The target surface in this story is a largely greasy strip made by two helical stretches, with a short loop at one edge. Leucines supply most of the grease, a tyrosine and an alanine add to it, and asparagine, glutamine, lysine and arginine bring polar and charged groups around them. The protein is a PadR family transcriptional regulator from Methylococcaceae, and the sequence shown may be only one domain of it. PadR proteins are bacterial regulators that bind DNA.

Target: MTKPTQQKLVTLGDLEKFILLAILNNRNYCYGVEIKNNIKERIDKDISVGALYTTLDRLENKGLVKAELGEATEERGGRAKKYFQVTALGQKTLYASLREVAQMQTNSKPIAI

The binder is a nanobody, a single antibody domain that reaches its target mainly through three loops, CDR1 to CDR3. Its residues are numbered straight along the chain, not by an antibody scheme.

Starting nanobody: QVQLVESGGGLVQAGGSLRLSCAASGRTISDFTMGWFRQAPGKEREIVGAILGLGFVRYYADSVRGRVTISRDYAQNTVYLQMNSLKPEDTAVYYCAALEDVLYDAALSPENYDYWGQGTQVTVSS

Here is the predicted structure of the unmutated complex.
Amino acid sequence: MTKPTQQKLVTLGDLEKFILLAILNNRNYCYGVEIKNNIKERIDKDISVGALYTTLDRLENKGLVKAELGEATEERGGRAKKYFQVTALGQKTLYASLREVAQMQTNSKPIAI
Amino acid sequence: QVQLVESGGGLVQAGGSLRLSCAASGRTISDFTMGWFRQAPGKEREIVGAILGLGFVRYYADSVRGRVTISRDYAQNTVYLQMNSLKPEDTAVYYCAALEDVLYDAALSPENYDYWGQGTQVTVSS
């Protein structure tokens, strides 16, 4: 049986795409402050901490990122910092979304410049 | 099926630069994760860097980070490796490779790559 699997597309917002790319380009291992700094550095957008973590929580609930506790330090509270990685599903979802954008540019093959 | 041909290797003095090219034919490089690998005499093949996610994601090995850049030209279906500040320990055969998988971890290991060029020699003299 070769019926395609009906995949409910998870639509990615712009901030979701930026966050996923920031994590992947940090060797797929990234703390929240690094994500915020990368987005500011690359596209000059200063996202709030609230928007960042709200969006990260939404991505985690969708299964597109996973959060794990890093090594605890002797800092106040003794809390380990959370780091984020893009899951296999997150990577495939991001790639499909970027491919759609690329398809709007030209036909399926590049024309010589 | 895609065919890959590397070029641009040669002899260069330490501190110099080279730009390697990987011309692809048969399929577009946009279908693949593209990796650069190298193999020095008596050593195992190791990753130099990779470009994936339709060019939005790049990886560079620690041994070359800050000294190399991967770029591509979709119109010429070619991937480039620009190498600067070359050292004698960069002497190796450099290979271009293509992988249909999109996953970051898969891109890091040569055993996951489906298509390989024949390689181009880079020799860095002291």

Everything here is computed, not measured: a model predicts each complex and judges its interface, and nobody has tested the binding.

In the starting model, CDR2 lies across the target's Leu21, Leu24, Asn25, Tyr95, Leu98 and Arg99. CDR3 covers Ala88, Gln91, Lys92 and Tyr95, and reaches the loop at Arg27 and Asn28. The framework adds a salt bridge from the binder's Asp62 to the target's Arg27. Each round changes two binder residues in the parent, the best design so far.

Round 1 makes Gly53Pro/Val57Leu, both in CDR2. Gly53 sits near the target's Tyr95 and Leu98 but makes little contact, while Val57 packs against Leu24. Predicted binding is weaker, so the parent stays. Pro53 now rests on Tyr95 and Leu57 still meets Leu24, but the backbone hydrogen bonds from the binder's Phe56 and Arg58 to the target's Asn25 are gone. The likely cost is a shifted CDR2 backbone, though the pair can't say which mutation is responsible.

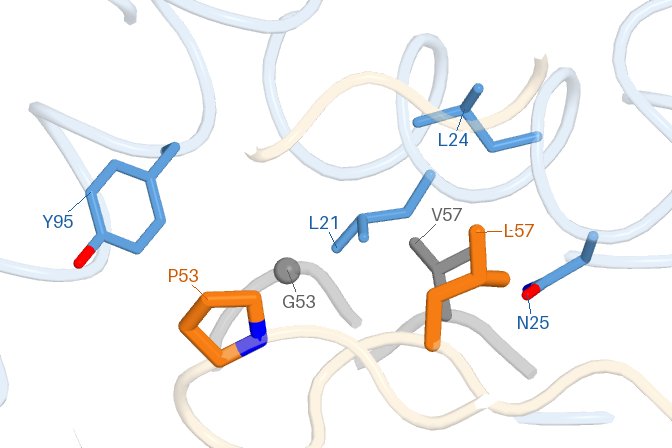
Val57Leu and Gly53Pro in close-up, with the old side chains in gray, the new ones in orange and the target's Leu21, Leu24, Asn25 and Tyr95 in blue. Each close-up shows one of several predicted models, with close polar atoms joined by dashes; the discussion ignores those that don't recur across predictions.

Round 2 is Leu54Ile/Leu103Ile. Leu54, in CDR2, packs on the target's Tyr95, Leu98 and Arg99; Leu103, in CDR3, packs on Ala88, Gln91 and Lys92. The result is a large predicted loss, and the parent is kept. Ile103 holds all its neighbors, but Ile54 keeps only Arg99, and Phe56 loses Leu21 and its hydrogen bond to Asn25. Isoleucine is as greasy as leucine but branches closer to the backbone, so shape is the probable issue.

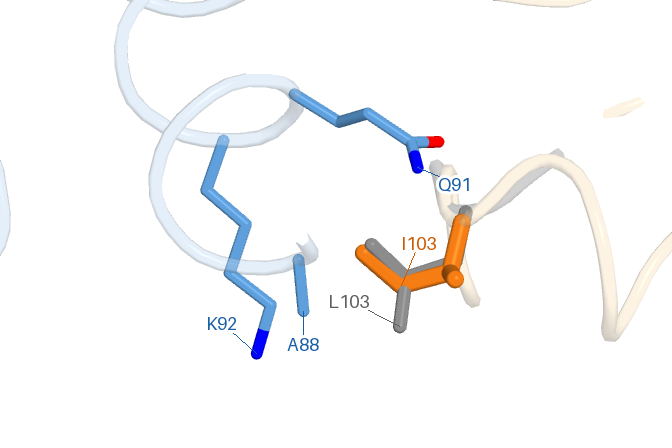
Leu103Ile beside the target's Ala88, Gln91 and Lys92.

Round 3 stays in CDR3 with Leu103Tyr/Tyr104Val. Leu103 fills the patch at Ala88, Gln91 and Lys92, while Tyr104 packs on Leu24, Arg27 and Asn28 and makes a backbone hydrogen bond to Gln91. The modelled interface deteriorates badly, and the parent is unchanged. The model no longer places the binder clearly, so there are no new contacts to read. One plausible reading is that the swap puts bulk where a leucine fitted and removes it where a ring was packing.

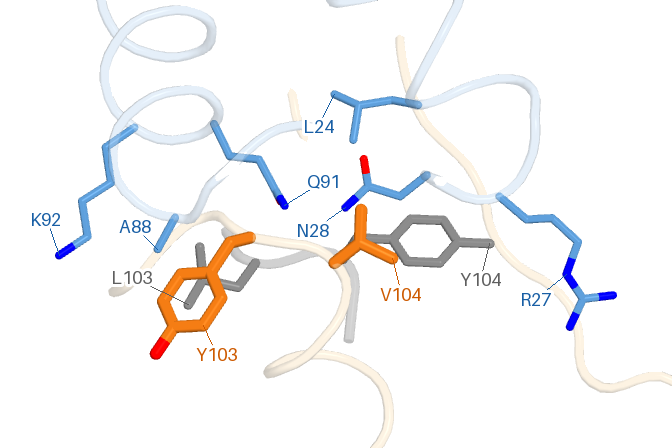
Tyr104Val and Leu103Tyr, with the target's Leu24, Arg27, Asn28, Ala88, Gln91 and Lys92.

Round 4 pairs Val57Met with Tyr104Gln. The parent's Val57 touches Leu24, and its Tyr104 spans Leu24, Arg27 and Asn28. Predicted binding is much weaker, and neither mutation is carried forward. The binder's placement becomes uncertain here too. Glutamine has no aromatic ring to lay on those target residues, which may explain much of the loss, but methionine's share can't be separated.

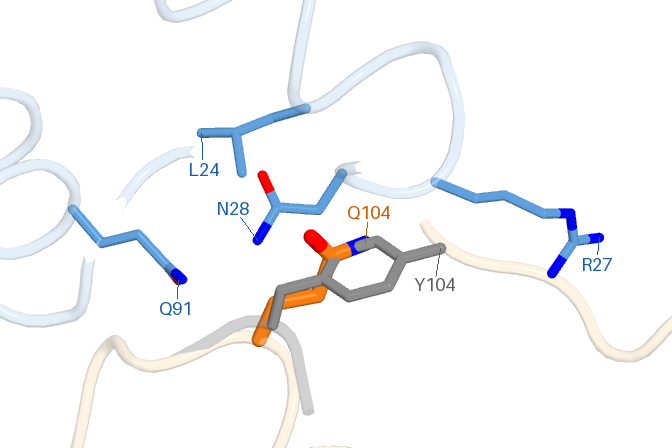
Tyr104Gln near the target's Leu24, Arg27, Asn28 and Gln91.

Round 5 trims two greasy side chains, Phe56Leu/Leu103Val. Phe56 packs on the target's Leu21 and Leu98, with its backbone bonded to Asn25; Leu103 sits on Ala88, Gln91 and Lys92. The modelled interaction gets far weaker, and the parent stands. No dependable arrangement emerges. Both replacements are still hydrophobic but smaller, so lost packing is a reasonable suspect.

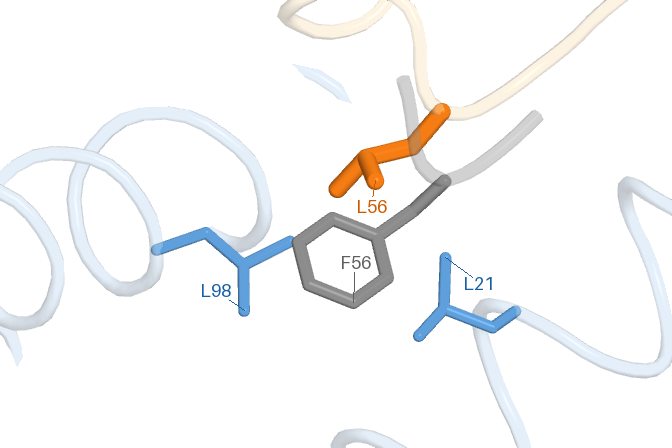
Phe56Leu facing the target's Leu21 and Leu98.

Round 6 tries Asp31Ile/Leu54Trp. Asp31, in CDR1, has no lasting contact with the target, whereas Leu54 packs on Tyr95, Leu98 and Arg99. There is a predicted loss, and the parent remains. Ile31 still touches nothing steadily, and Trp54 keeps only Arg99. The large indole probably fits this spot poorly, although exposing a greasy isoleucine at position 31 could also contribute.

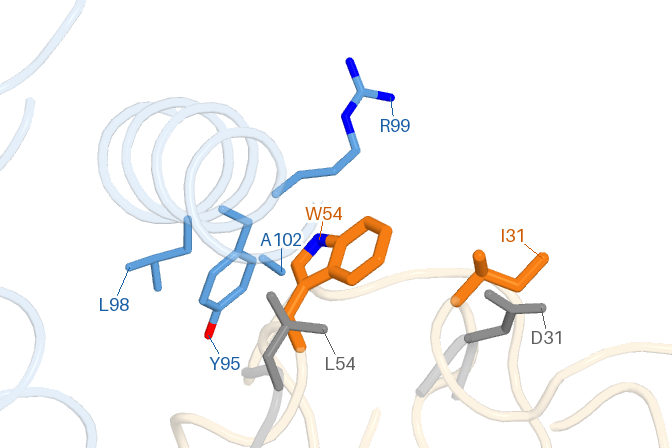
Leu54Trp and Asp31Ile, with the target's Tyr95, Leu98, Arg99 and Ala102.

Round 7 returns to CDR3 with Val102Asn/Asp105Glu. Val102 packs on the target's Tyr95, and Asp105 has no steady partner. Predicted binding is stronger, and this double mutant becomes the parent. Asn102 still packs on Tyr95 and adds a backbone hydrogen bond to it, while Glu105 hydrogen-bonds to Asn28 and Gln91. Glutamate carries the same charge as aspartate on a longer side chain, which may be what lets it reach; the gain belongs to the pair.

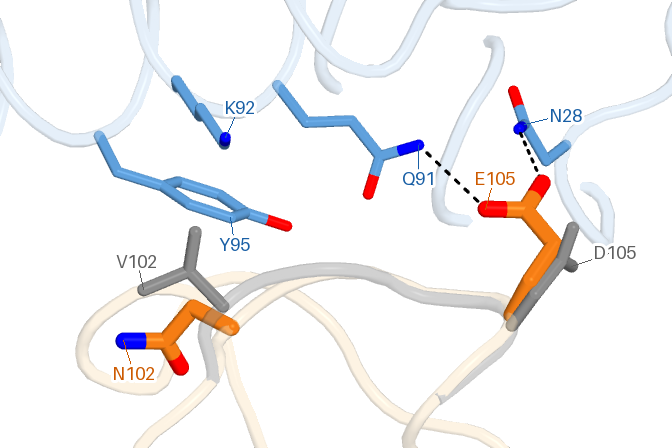
Val102Asn and Asp105Glu, with the target's Asn28, Gln91, Lys92 and Tyr95.

Round 8 applies Gly53Phe/Phe56Lys to the new parent. Gly53 still lies close to Tyr95 and Leu98 without much contact, and Phe56 still packs on Leu21 and Leu98. The predicted loss is large, and the parent is retained. The complex has no clear modelled arrangement. Lysine would bring a positive charge to a spot lined by leucines, a likely problem whatever Phe53 does.

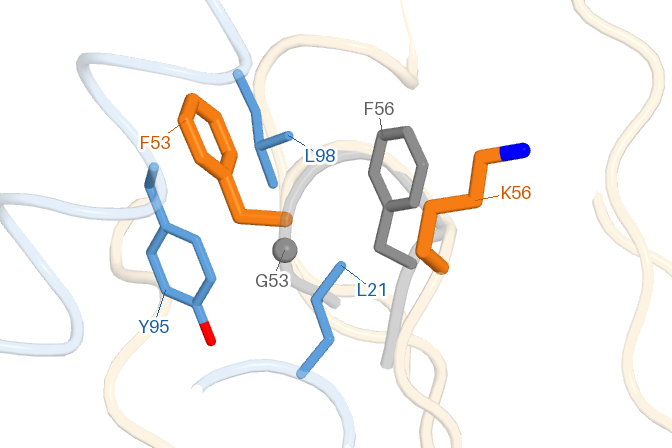
Phe56Lys and Gly53Phe laid onto the earlier design's pose, near the target's Leu21, Tyr95 and Leu98.

Round 9 combines Gly53Arg with Leu54Ile. In this parent Leu54 packs on Leu98 and Arg99, and Gly53 remains a near-bystander. The modelled interface deteriorates, so the parent holds. The binder shifts: Arg53 gains a hydrogen bond to Tyr95, and Ile54 moves onto Leu24, Gln91, Leu94 and Tyr95. Phe56, however, loses Leu21, Leu98 and its bond to Asn25. The new contacts apparently don't repay the loss of that anchor.

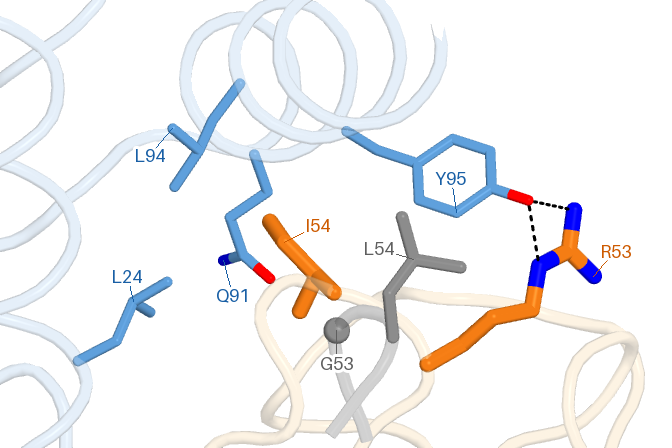
Leu54Ile and Gly53Arg in the new pose with the old binder laid over it, beside the target's Leu24, Gln91, Leu94 and Tyr95.

Round 10 is Leu103Gly/Glu105Gln. Leu103 covers Ala88, Gln91 and Lys92, and Glu105 hydrogen-bonds to Asn28 and Gln91. Predicted binding is far weaker, and the parent stays put. The model loses a definite placement. Glycine has no side chain to cover the patch, a probable cause; what the loss of glutamate's charge adds is unclear.

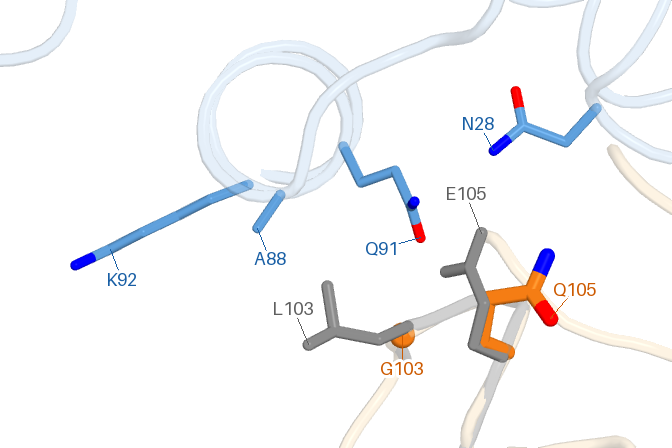
Leu103Gly and Glu105Gln around the target's Asn28, Ala88, Gln91 and Lys92.

Round 11 tests Leu54Tyr/Arg58Ser. Leu54 packs on Leu98 and Arg99, and Arg58 uses its backbone to hydrogen-bond Asn25. The modelled interaction is about as strong as before, and the parent is not replaced. Tyr54 covers Tyr95, Leu98, Arg99 and Ala102, and Ser58 keeps the bond to Asn25, as a backbone contact can when the side chain changes. Why the wider contact brings no gain isn't evident.

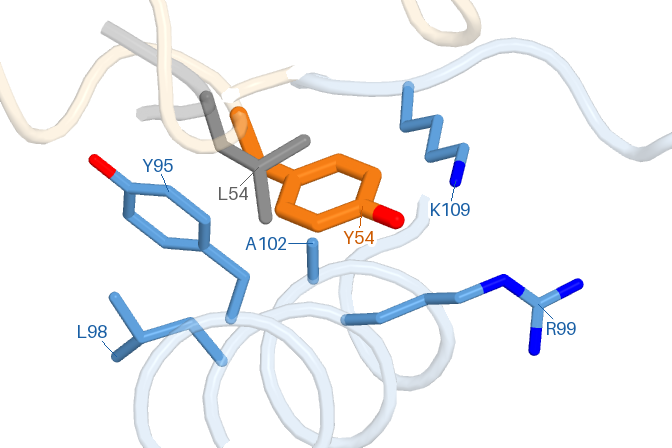
Leu54Tyr against the target's Tyr95, Leu98, Arg99, Ala102 and Lys109.

Round 12 takes the same two positions to Leu54Ser/Arg58Leu. The old contacts are those of the previous round: Leu98 and Arg99 for Leu54, Asn25 for the backbone of Arg58. This time there is a heavy predicted loss, and the parent survives. No settled interface is modelled. Serine is small and polar, so it probably can't replace leucine's packing, though Leu58 may share the blame.

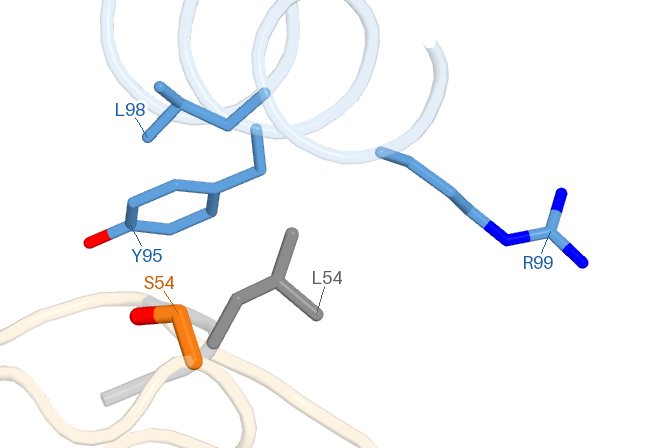
Leu54Ser laid onto the earlier design's pose, with the target's Tyr95, Leu98 and Arg99.

Round 13 places charges in both loops, Leu54Glu/Leu103Arg. Leu54 packs on Leu98 and Arg99, and Leu103 on Ala88, Gln91 and Lys92. The modelled interface collapses, and the parent carries on. Glu54 might have been expected to attract the target's Arg99, but it gives up greasy packing, and Arg103 would bring positive charge toward Lys92. Either could hurt.

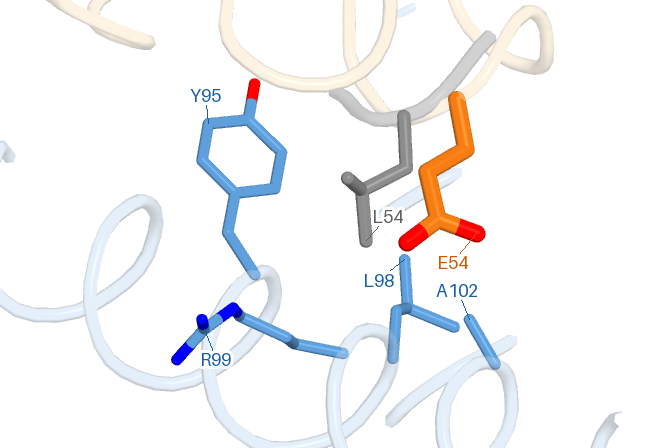
Leu54Glu laid onto the earlier design's pose, with the target's Tyr95, Leu98, Arg99 and Ala102.

Round 14 is Gly53Asn/Tyr104Pro. Gly53 makes little contact, while Tyr104 packs on Arg27 and Asn28 and holds Gln91 through its backbone. Predicted binding drops sharply, and the parent is kept. The modelled placement is unreliable. Proline removes the aromatic ring and stiffens the backbone, either of which could undo Tyr104's role.

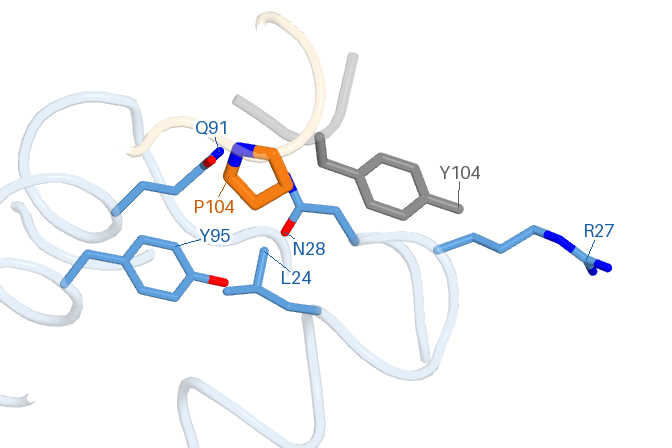
Tyr104Pro, with the target's Leu24, Arg27, Asn28, Gln91 and Tyr95.

Round 15 brings in two asparagines, Phe56Asn/Tyr104Asn. Phe56 packs on Leu21 and Leu98, and Tyr104 on Arg27 and Asn28. The outcome is a large predicted loss, with no change of parent. Nothing definite replaces the old contacts. Two aromatic rings give way to small polar groups, which likely strips packing from both loops.

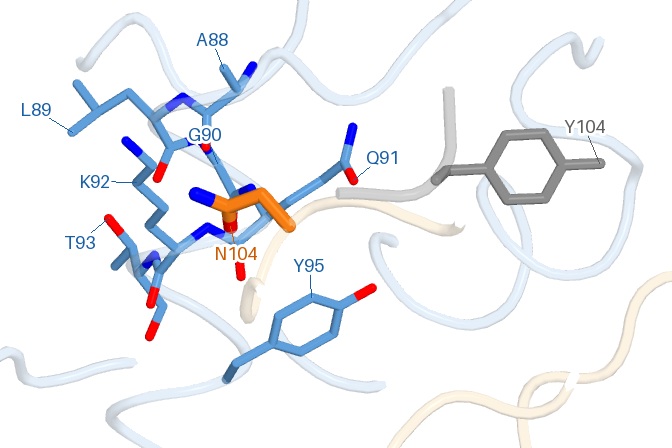
Tyr104Asn laid onto the earlier design's pose, near the target's Ala88, Leu89, Gly90, Gln91, Lys92, Thr93 and Tyr95.

Round 16 makes Gly53Pro/Tyr104Phe. Gly53 is again the light neighbor of Tyr95 and Leu98, and Tyr104 has the same contacts as in the last round. Predicted binding is essentially level, so the parent keeps its place. Phe104 preserves the packing on Arg27 and Asn28 and the backbone bond to Gln91, which suggests that the ring matters more than the hydroxyl. Pro53 packs on Tyr95, while Asn102 loses its backbone bond there.

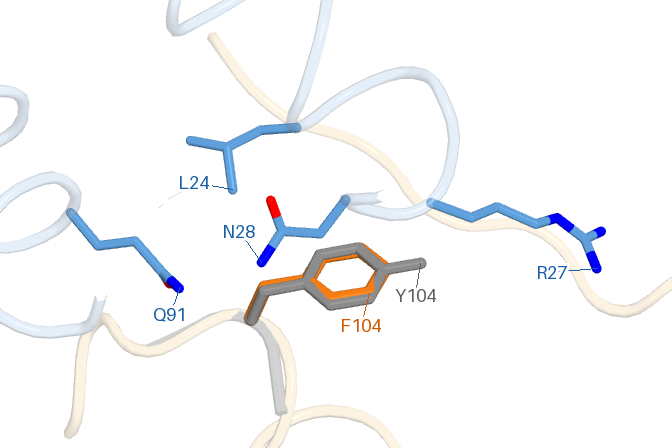
Tyr104Phe with the target's Leu24, Arg27, Asn28 and Gln91.

Round 17 joins Gly53Leu with Asn102Ile. Gly53 offers little contact, and Asn102 packs on Tyr95 and hydrogen-bonds to it through its backbone. The modelled interaction gets stronger, and the pair enters the parent. Leu53 packs on Leu94 and Leu98, and Ile102 spreads over Gln91, Lys92 and Tyr95. Added greasy contact seems to outweigh the lost hydrogen bond, but the two contributions can't be split.

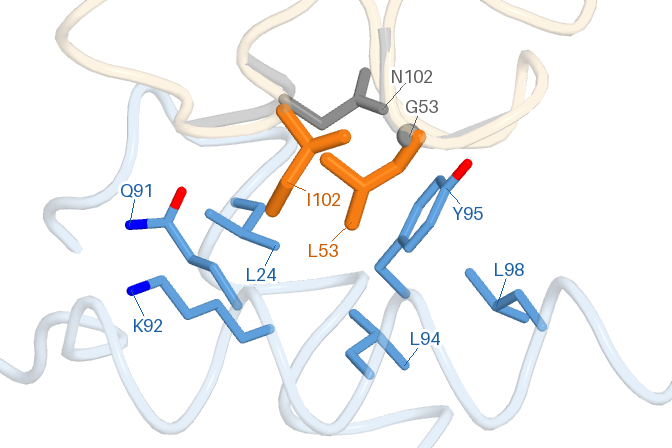
Asn102Ile and Gly53Leu, with the target's Leu24, Gln91, Lys92, Leu94, Tyr95 and Leu98.

That last parent is the best design overall, with predicted binding far stronger than the start's. It carries Gly53Leu, Val102Ile and Asp105Glu.

Final nanobody: QVQLVESGGGLVQAGGSLRLSCAASGRTISDFTMGWFRQAPGKEREIVGAILLLGFVRYYADSVRGRVTISRDYAQNTVYLQMNSLKPEDTAVYYCAALEDILYEAALSPENYDYWGQGTQVTVSS

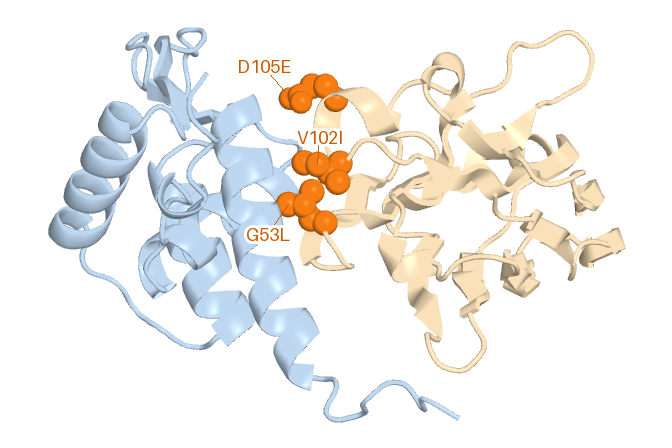
The whole final complex, with the target in pale blue, the binder in pale orange and the side chains that differ from the start as orange spheres.

What does this target seem to want? The predictions favor a greasy CDR2 laid along the leucines. Phe56 is its center, on Leu21 and Leu98 with a backbone bond to Asn25; leucine, lysine and asparagine all came with large losses, each alongside another mutation. Position 54 favors leucine, with tyrosine about equal in its one pairing; serine and glutamate did far worse, and isoleucine and tryptophan also lost. At 53, leucine belongs to the best pair, proline gave mixed results, and no polar choice helped. Val57 is best left alone on present evidence, since leucine and methionine both appeared in losing pairs.

In CDR3, Leu103 looks demanding: every replacement, even isoleucine or valine, sat in a much weaker design. Position 104 wants an aromatic ring, tyrosine or phenylalanine. Position 102 can pack on Tyr95 as asparagine or, in the best design, isoleucine. A glutamate at 105 can hydrogen-bond to Asn28 and Gln91, and Asp62 offers negative charge to Arg27. The things to avoid are polar or charged side chains on the leucine patch and anything that pulls Phe56 away from it. Because mutations always came in pairs, these are leanings for each position, not proofs.